Student: What surface does this minibinder cover? The target is a Bacillaceae methylated-DNA--[protein]-cysteine S-methyltransferase.

Target sequence: MNYYGSIPLFDNEHVYVTCSDKGISGLFFSFDELMLQTKGTATLLENHEYIKEATKQLHEYVVQTRQNFDLPLEITGTAFQQKVWKELKTIPYGEVISYKQLASMIGQPKAVRAVGQANRRNRLPIFLPCHRVVGASKDLTGYAGAQVHLKEKLLTLEGIQVANGKVVLA

Starting binder: DEDEYERDEYQDLIEEIKLHIVRRFRRRLQRILRRFFGDDDEEAAKFQDRVMQAFVRELEAVFEELEKKFRR

A model of the two together, with the target as the first chain:
């Protein structure tokens, strides 16, 4: 049984979090994406214990009193996908790496395109920090339209300067 | 690795197609409902959500049926 809640993230923007009895199963930036991933079966239940905790921790993250999430996550995917997604958790708050670096970190330095695809298929963005992975020129590729805007907001929240769609380093 | 990459690429394309269909259907349904109920009608929004959920369930069923026919 899949449950979901709508959680304010930034001004006038909401995210949707899903859960099962095993933990938080997804975070989506639109209701249409939630519907497709749950095949139209998720039930609204904002007072579910996992949804309430995710709401609390997301609020703390947005107001910058939390840098790391401590939530039970239900991670489903291929062995390769899980390897990439587990490695995302090792990227510290306020830091970025390239897709090439991520491929090397999982021991598959030639699999950069596949790593990028796995990163884009992350069903638990923010909780598994795919936004901390950028292109070789520090561009925010892999996000389109409003999603690029959201990636920029997340990086800025974490203290990373972004200008002209690229991460700026000192 | 290459076979897994190609399967992932097909899945990405299928999901992109589904999302495109769902978003266009939602926009058209929204325009129709606004014409009959006006903006910001709460019951129209609930009706829209119910229609969208039913549409997505049928869309997924169709794509699953097609995938079974072309499975290796």
């Amino acid at each position: 049984m899949n449950y979901y809640g709508s959680i304010p993230l930034f001004d006038n923007e909401h995210v949707y979090v899903t859960c099962s009895d095993k933990g938080i199963s997804g975070l989506f930036f639109s209701f249409d994406e939630l519907m497709l991933q749950t095949k139209g079966t998720a039930t609204l239940l904002e007072n579910h214990e996992y949804i309430k905790e995710a709401t609390k921790q997301l609020h703390e993250y947005v107001v910058q009193t939390r840098q790391n999430f401590d939530l039970p996550l239900e991670i489903t995917g291929t062995a390769f996908q899980q390897k990439v997604w587990k490695e995302l958790k090792t990227i510290p708050y306020g830091e970025v790496i390239s897709y090439k670096q991520l491929a090397s970190m999982i021991g598959q330095p030639k699999a950069v395109r596949a790593v990028g695809q796995a990163n884009r298929r992350n069903r638990l963005p923010i909780f598994l920090p795919c936004h901390r992975v950028v292109g070789a020129s520090k561009d925010l590729t892999g996000y389109a339209g409003a999603q690029v805007h959201l990636k920029e907001k997340l990086l800025t929240l974490e203290g990373i300067q972004v200008a002209n769609g690229k991460v700026v380093l000192a | 690795d290459e076979d897994e990459y190609e399967r992932d690429e097909y899945q990405d394309l299928i999901e992109e197609i589904k999302l495109h269909i769902v978003r266009r259907f939602r926009r058209r349904l929204q325009r129709i409902l606004r014409r009959f109920f006006g903006d910001d009608d709460e019951e129209a929004a609930k009706f829209q959500d119910r229609v969208m959920q039913a549409f997505v369930r049928e869309l997924e069923a169709v794509f699953e049926e097609l995938e079974k026919k072309f499975r290796r």

Tutor: Mainly two patches. One runs from the target's Phe31 to Gly40 and meets both binder helices. The other, from Arg113 to Arg121, faces the early turns of helix 1. All structures and binding changes here are computed, not measured.

Student: What does the first round, E15K+V22N, do?

Tutor: It is predicted to bind more weakly, so the starting design remains the baseline. The binder's Glu15 grazed the target's Gln37, and its Val22 rested against the target's Asp32 and Leu36. The mutant has no reliable modelled position, so the contacts cannot explain the loss.

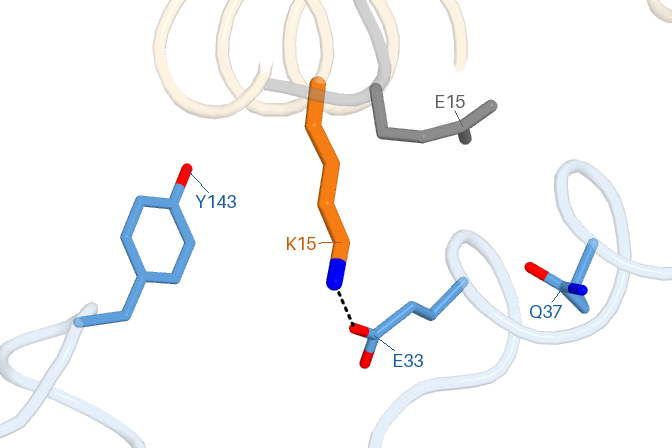
E15K near the target's Glu33, Gln37 and Tyr143, with the old side chain gray, the new orange and target residues blue. Only one of the repeated predictions is pictured each time, with dashes for its possible hydrogen bonds; the text goes by what most predictions agree on, which may be fewer bonds.

Student: And D8L+R26H?

Tutor: The calculation favors it, and it becomes the baseline. In helix 1, Leu8 settles against the target's Gln117, which aspartate only brushed. His26 trades arginine's salt bridge to the target's Asp32 for a hydrogen bond and also reaches Phe31. Both may improve packing, but their contributions can't be separated.

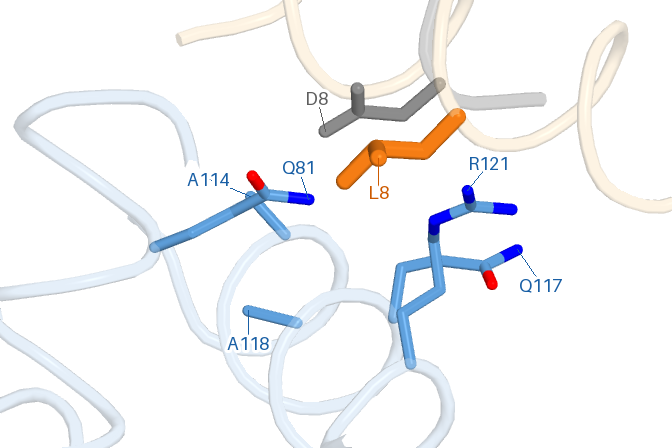
D8L with the target's Gln81, Gln117 and Arg121.

Student: What about Y5R+V56I?

Tutor: That is predicted to destabilize the complex. The binder's Tyr5 lay against the target's Arg113 and Gln117, whereas arginine puts a positive charge beside Arg113, probably causing repulsion. In helix 2, Ile56 keeps valine's contacts with the target's Met35 and Lys39 but loses Leu36 and Gly40.

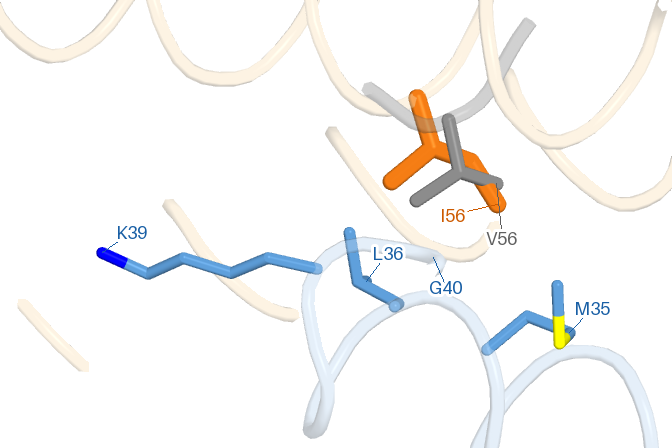
V56I with the target's Met35, Leu36, Lys39 and Gly40.

Student: How does D49I+E60S fare?

Tutor: It is predicted to bind much more tightly and is the new baseline. The contacts hardly explain why: binder position 49 still skims the target's Tyr4 and Phe31, and position 60 still meets Lys39. Removing carboxylates from helix 2 might lower the cost of shedding water on binding.

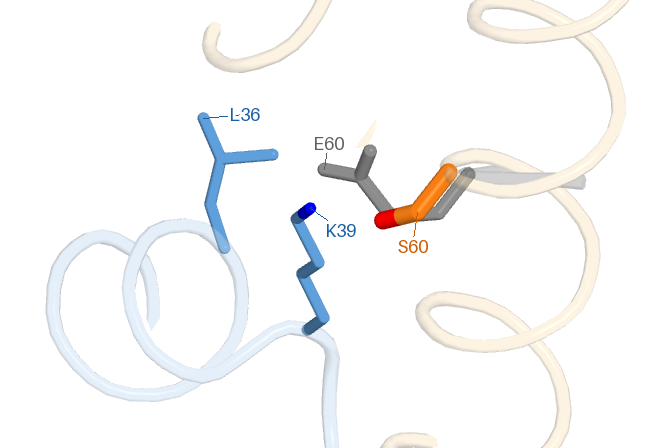
E60S beside the target's Leu36 and Lys39.

Student: What happens with Y5A+Q11K?

Tutor: The prediction is essentially unchanged, and the baseline stays. The binder's Ala5 loses tyrosine's hydrogen bond to the target's Arg113 and its contact with Gln117, but touches Arg113 and Ala114. Lys11 lies closer against the target's Arg121 than glutamine did. The tyrosine may be dispensable, or the changes may offset each other.

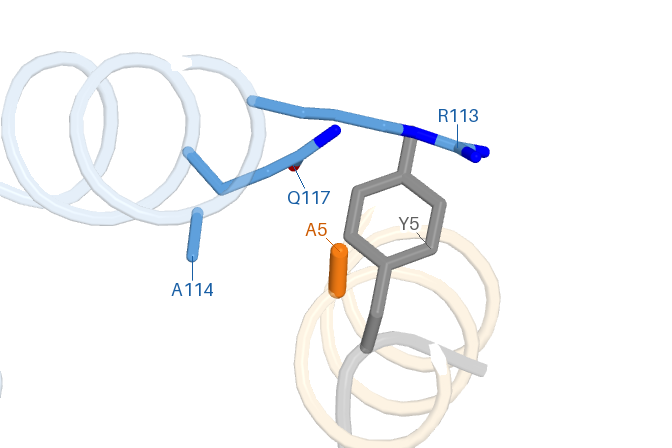
Y5A with the target's Arg113, Ala114 and Gln117.

Student: And R23M+S60D?

Tutor: By the model, it is far less likely to bind, and the binder sits differently. Its Arg23 touched the target's Asp32, while Met23 also reaches Phe31 and Met35. Its Asp60 loses serine's contact with the target's Lys39 and finds no lasting partner. Added contacts may mean little when the whole arrangement shifts.

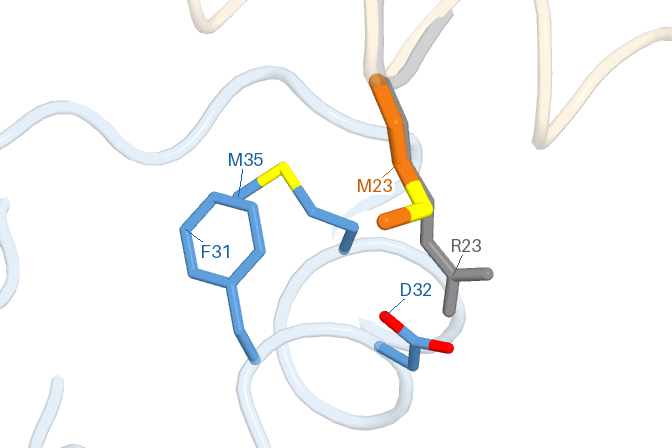
R23M with the target's Phe31, Asp32 and Met35, the old binder overlaid on the new pose.

Student: What of Q11E+R57M?

Tutor: The calculation sees no real difference. The binder's Glu11 forms a salt bridge with the target's Arg121, which glutamine only grazed. Met57 stays against the target's Gly40 but cannot make arginine's hydrogen bond to that backbone. Gain and loss may cancel, and neither mutation is kept.

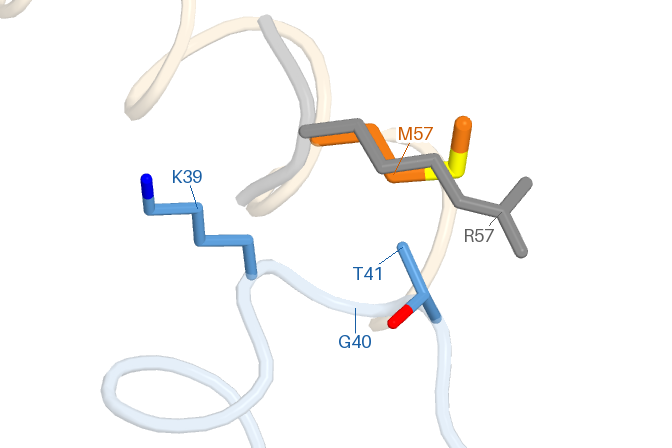
R57M with the target's Lys39, Gly40 and Thr41.

Student: How about V22A+R57E?

Tutor: It is strongly disfavored by the calculation. The binder's smaller Ala22 touches the target's Leu36 instead of Asp32. Glu57 loses both the hydrogen bond and the packing at the target's Gly40, merely skimming Lys39. Methionine also lacked that bond, so lost packing at either position, or the added negative charge, seems a likelier cause.

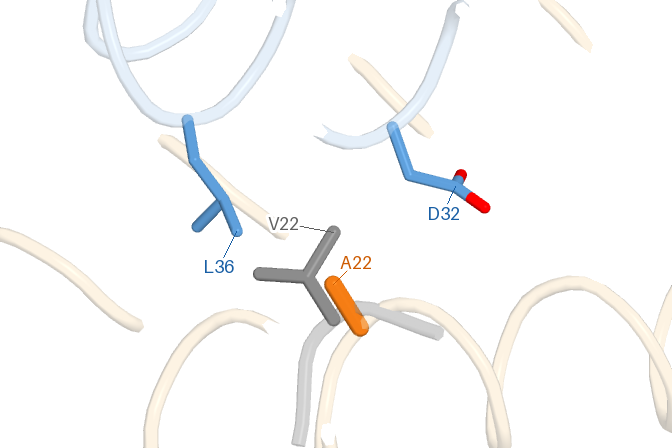
V22A with the target's Asp32 and Leu36.

Student: What does Y5Q+K18Y give?

Tutor: Weaker predicted binding. The binder's Gln5 touches the target's Ala114, giving up tyrosine's hold on Arg113 and Gln117. In mid-helix 1, Tyr18 meets the target's Leu36 as lysine did, while the binder's Glu15 loses a hydrogen bond to the target's Gln37. Since the Ala5 design held level, the bulky ring at 18 is a suspect, though untested alone.

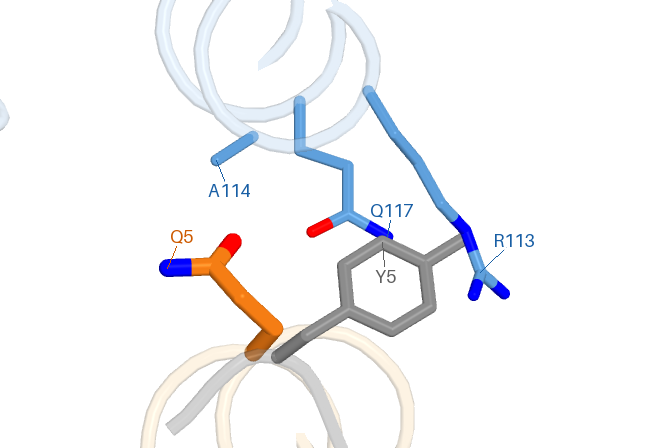
Y5Q with the target's Arg113, Ala114 and Gln117.

Student: And R23Q+I49T?

Tutor: Predicted binding stays level, as does the baseline. The binder's Gln23 meets the target's Asp32 as arginine did, and Thr49, like isoleucine, only brushes the target's Tyr4 and Phe31. This suggests that position 23 needs no charge and position 49 needn't be strongly hydrophobic.

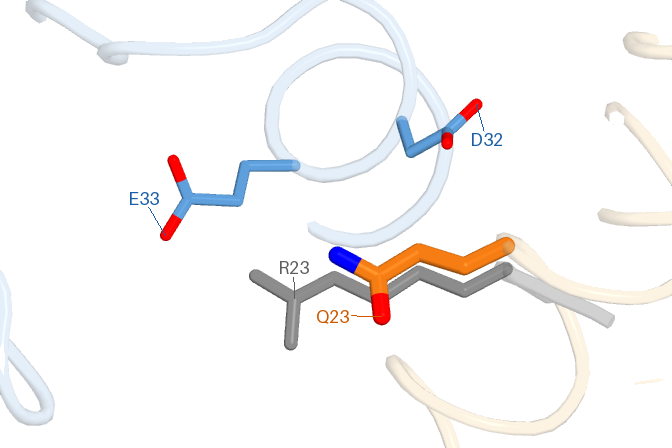
R23Q near the target's Asp32 and Glu33.

Student: What about E9D alone?

Tutor: It is neither favored nor disfavored, and is not kept. The binder's Glu9 skimmed the target's Gln117, while aspartate hydrogen-bonds to it and forms a salt bridge with Arg121. Such bonds may do little more than replace those made with water.

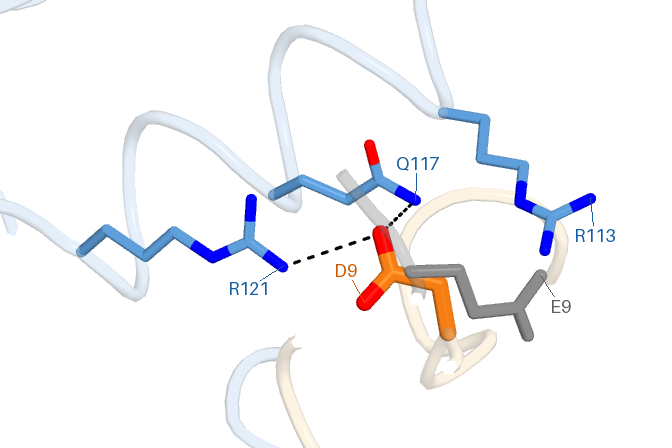
E9D with the target's Arg113, Gln117 and Arg121.

Student: And K18M?

Tutor: This is predicted to stabilize the complex and becomes the baseline. Both side chains touch the target's Leu36, but methionine offers a flexible, nonpolar chain without a charged tip, which plausibly suits leucine better. The binder's Tyr5, Leu8 and Glu9 also gain contacts with the target's Gln117.

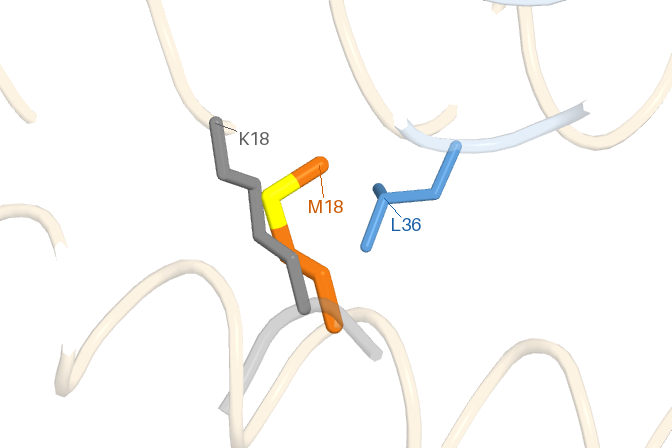
K18M beside the target's Leu36.

Student: How does E15D do?

Tutor: About the same, by the model, so Glu15 stays. That binder residue hydrogen-bonds to the target's Gln37 and forms salt bridges with Arg121 and Arg123, whereas the shorter aspartate just grazes Leu36 and Gln37. Those bonds apparently contribute little overall.

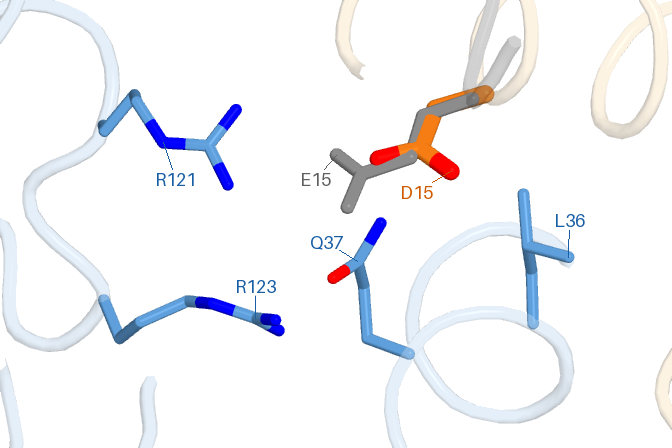
E15D with the target's Leu36, Gln37, Arg121 and Arg123.

Student: What about E64D?

Tutor: Predicted stability hardly moves, and the baseline stands. Either acid at this late position in helix 2 forms a salt bridge with the target's Lys39, whose flexibility probably accommodates both lengths.

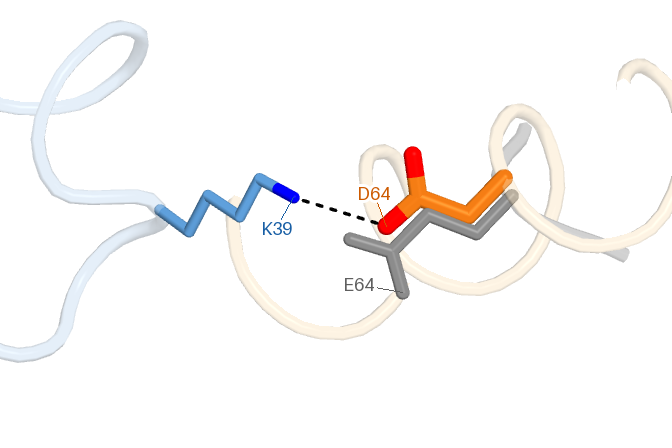
E64D beside the target's Lys39.

Student: And L8I?

Tutor: The calculation rates it about equal, so leucine remains. Both isomers lie against the target's Gln117 and Arg121, suggesting that branching matters little here.

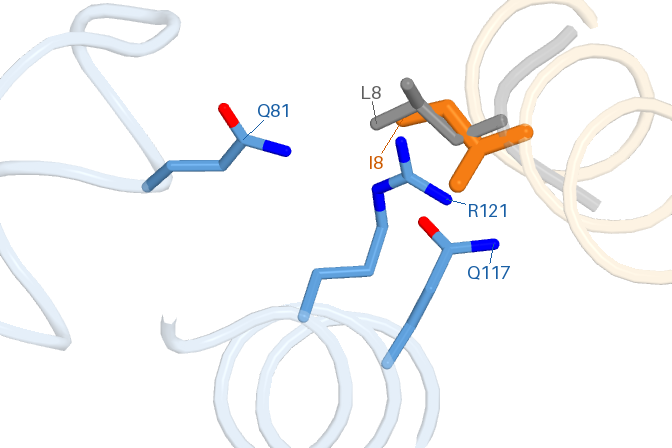
L8I with the target's Gln81, Gln117 and Arg121.

Student: What does V22I+F37Y do?

Tutor: It is predicted to bind more tightly, and both mutations are kept. The binder's Val22 touched the target's Asp32 in the baseline, and the larger isoleucine reaches Leu36 too. Binder position 37 has no lasting target contact with either ring. Fuller packing at 22 is the likelier explanation, though an indirect effect of Tyr37 is possible.

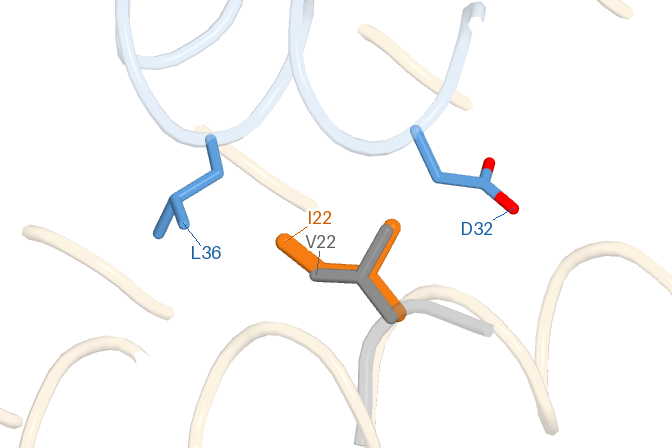
V22I with the target's Asp32 and Leu36.

Student: Which design comes out best overall?

Tutor: That one, carrying D8L+K18M+V22I+R26H+F37Y+D49I+E60S. It is predicted to bind much more tightly than the starting design, with a confidently modelled interface.

Final binder: DEDEYERLEYQDLIEEIMLHIIRRFHRRLQRILRRFYGDDDEEAAKFQIRVMQAFVRELSAVFEELEKKFRR

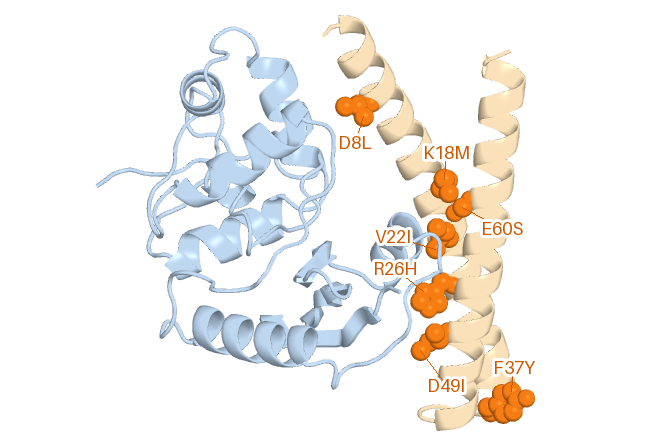
The final complex, with the target pale blue, the binder pale orange and side chains that differ from the start as orange spheres.

Student: So what does this target want from a binder?

Tutor: The predictions favor nonpolar packing around the target's Leu36, from the binder's Met18 and Ile22 alongside the unvaried Leu19. They also favor the binder's His26 at the target's Phe31 and Asp32, together with leucine or isoleucine at binder position 8 against Gln117 and Arg121.

On helix 2, the largest predicted gain comes with uncharged residues at 49 and 60. Val56 and Arg57 cover the target's Gly40, and either acid at binder position 64 pairs with the target's Lys39. Extra salt bridges to the target's Arg121 bring no evident gain.

Disfavored designs carry arginine or glutamine at binder position 5, lysine at 15, tyrosine at 18, alanine or asparagine at 22, methionine at 23, isoleucine at 56, glutamate at 57 or aspartate at 60. Each appears only in a pair, so the predictions argue for avoiding those combinations more firmly than any single mutation.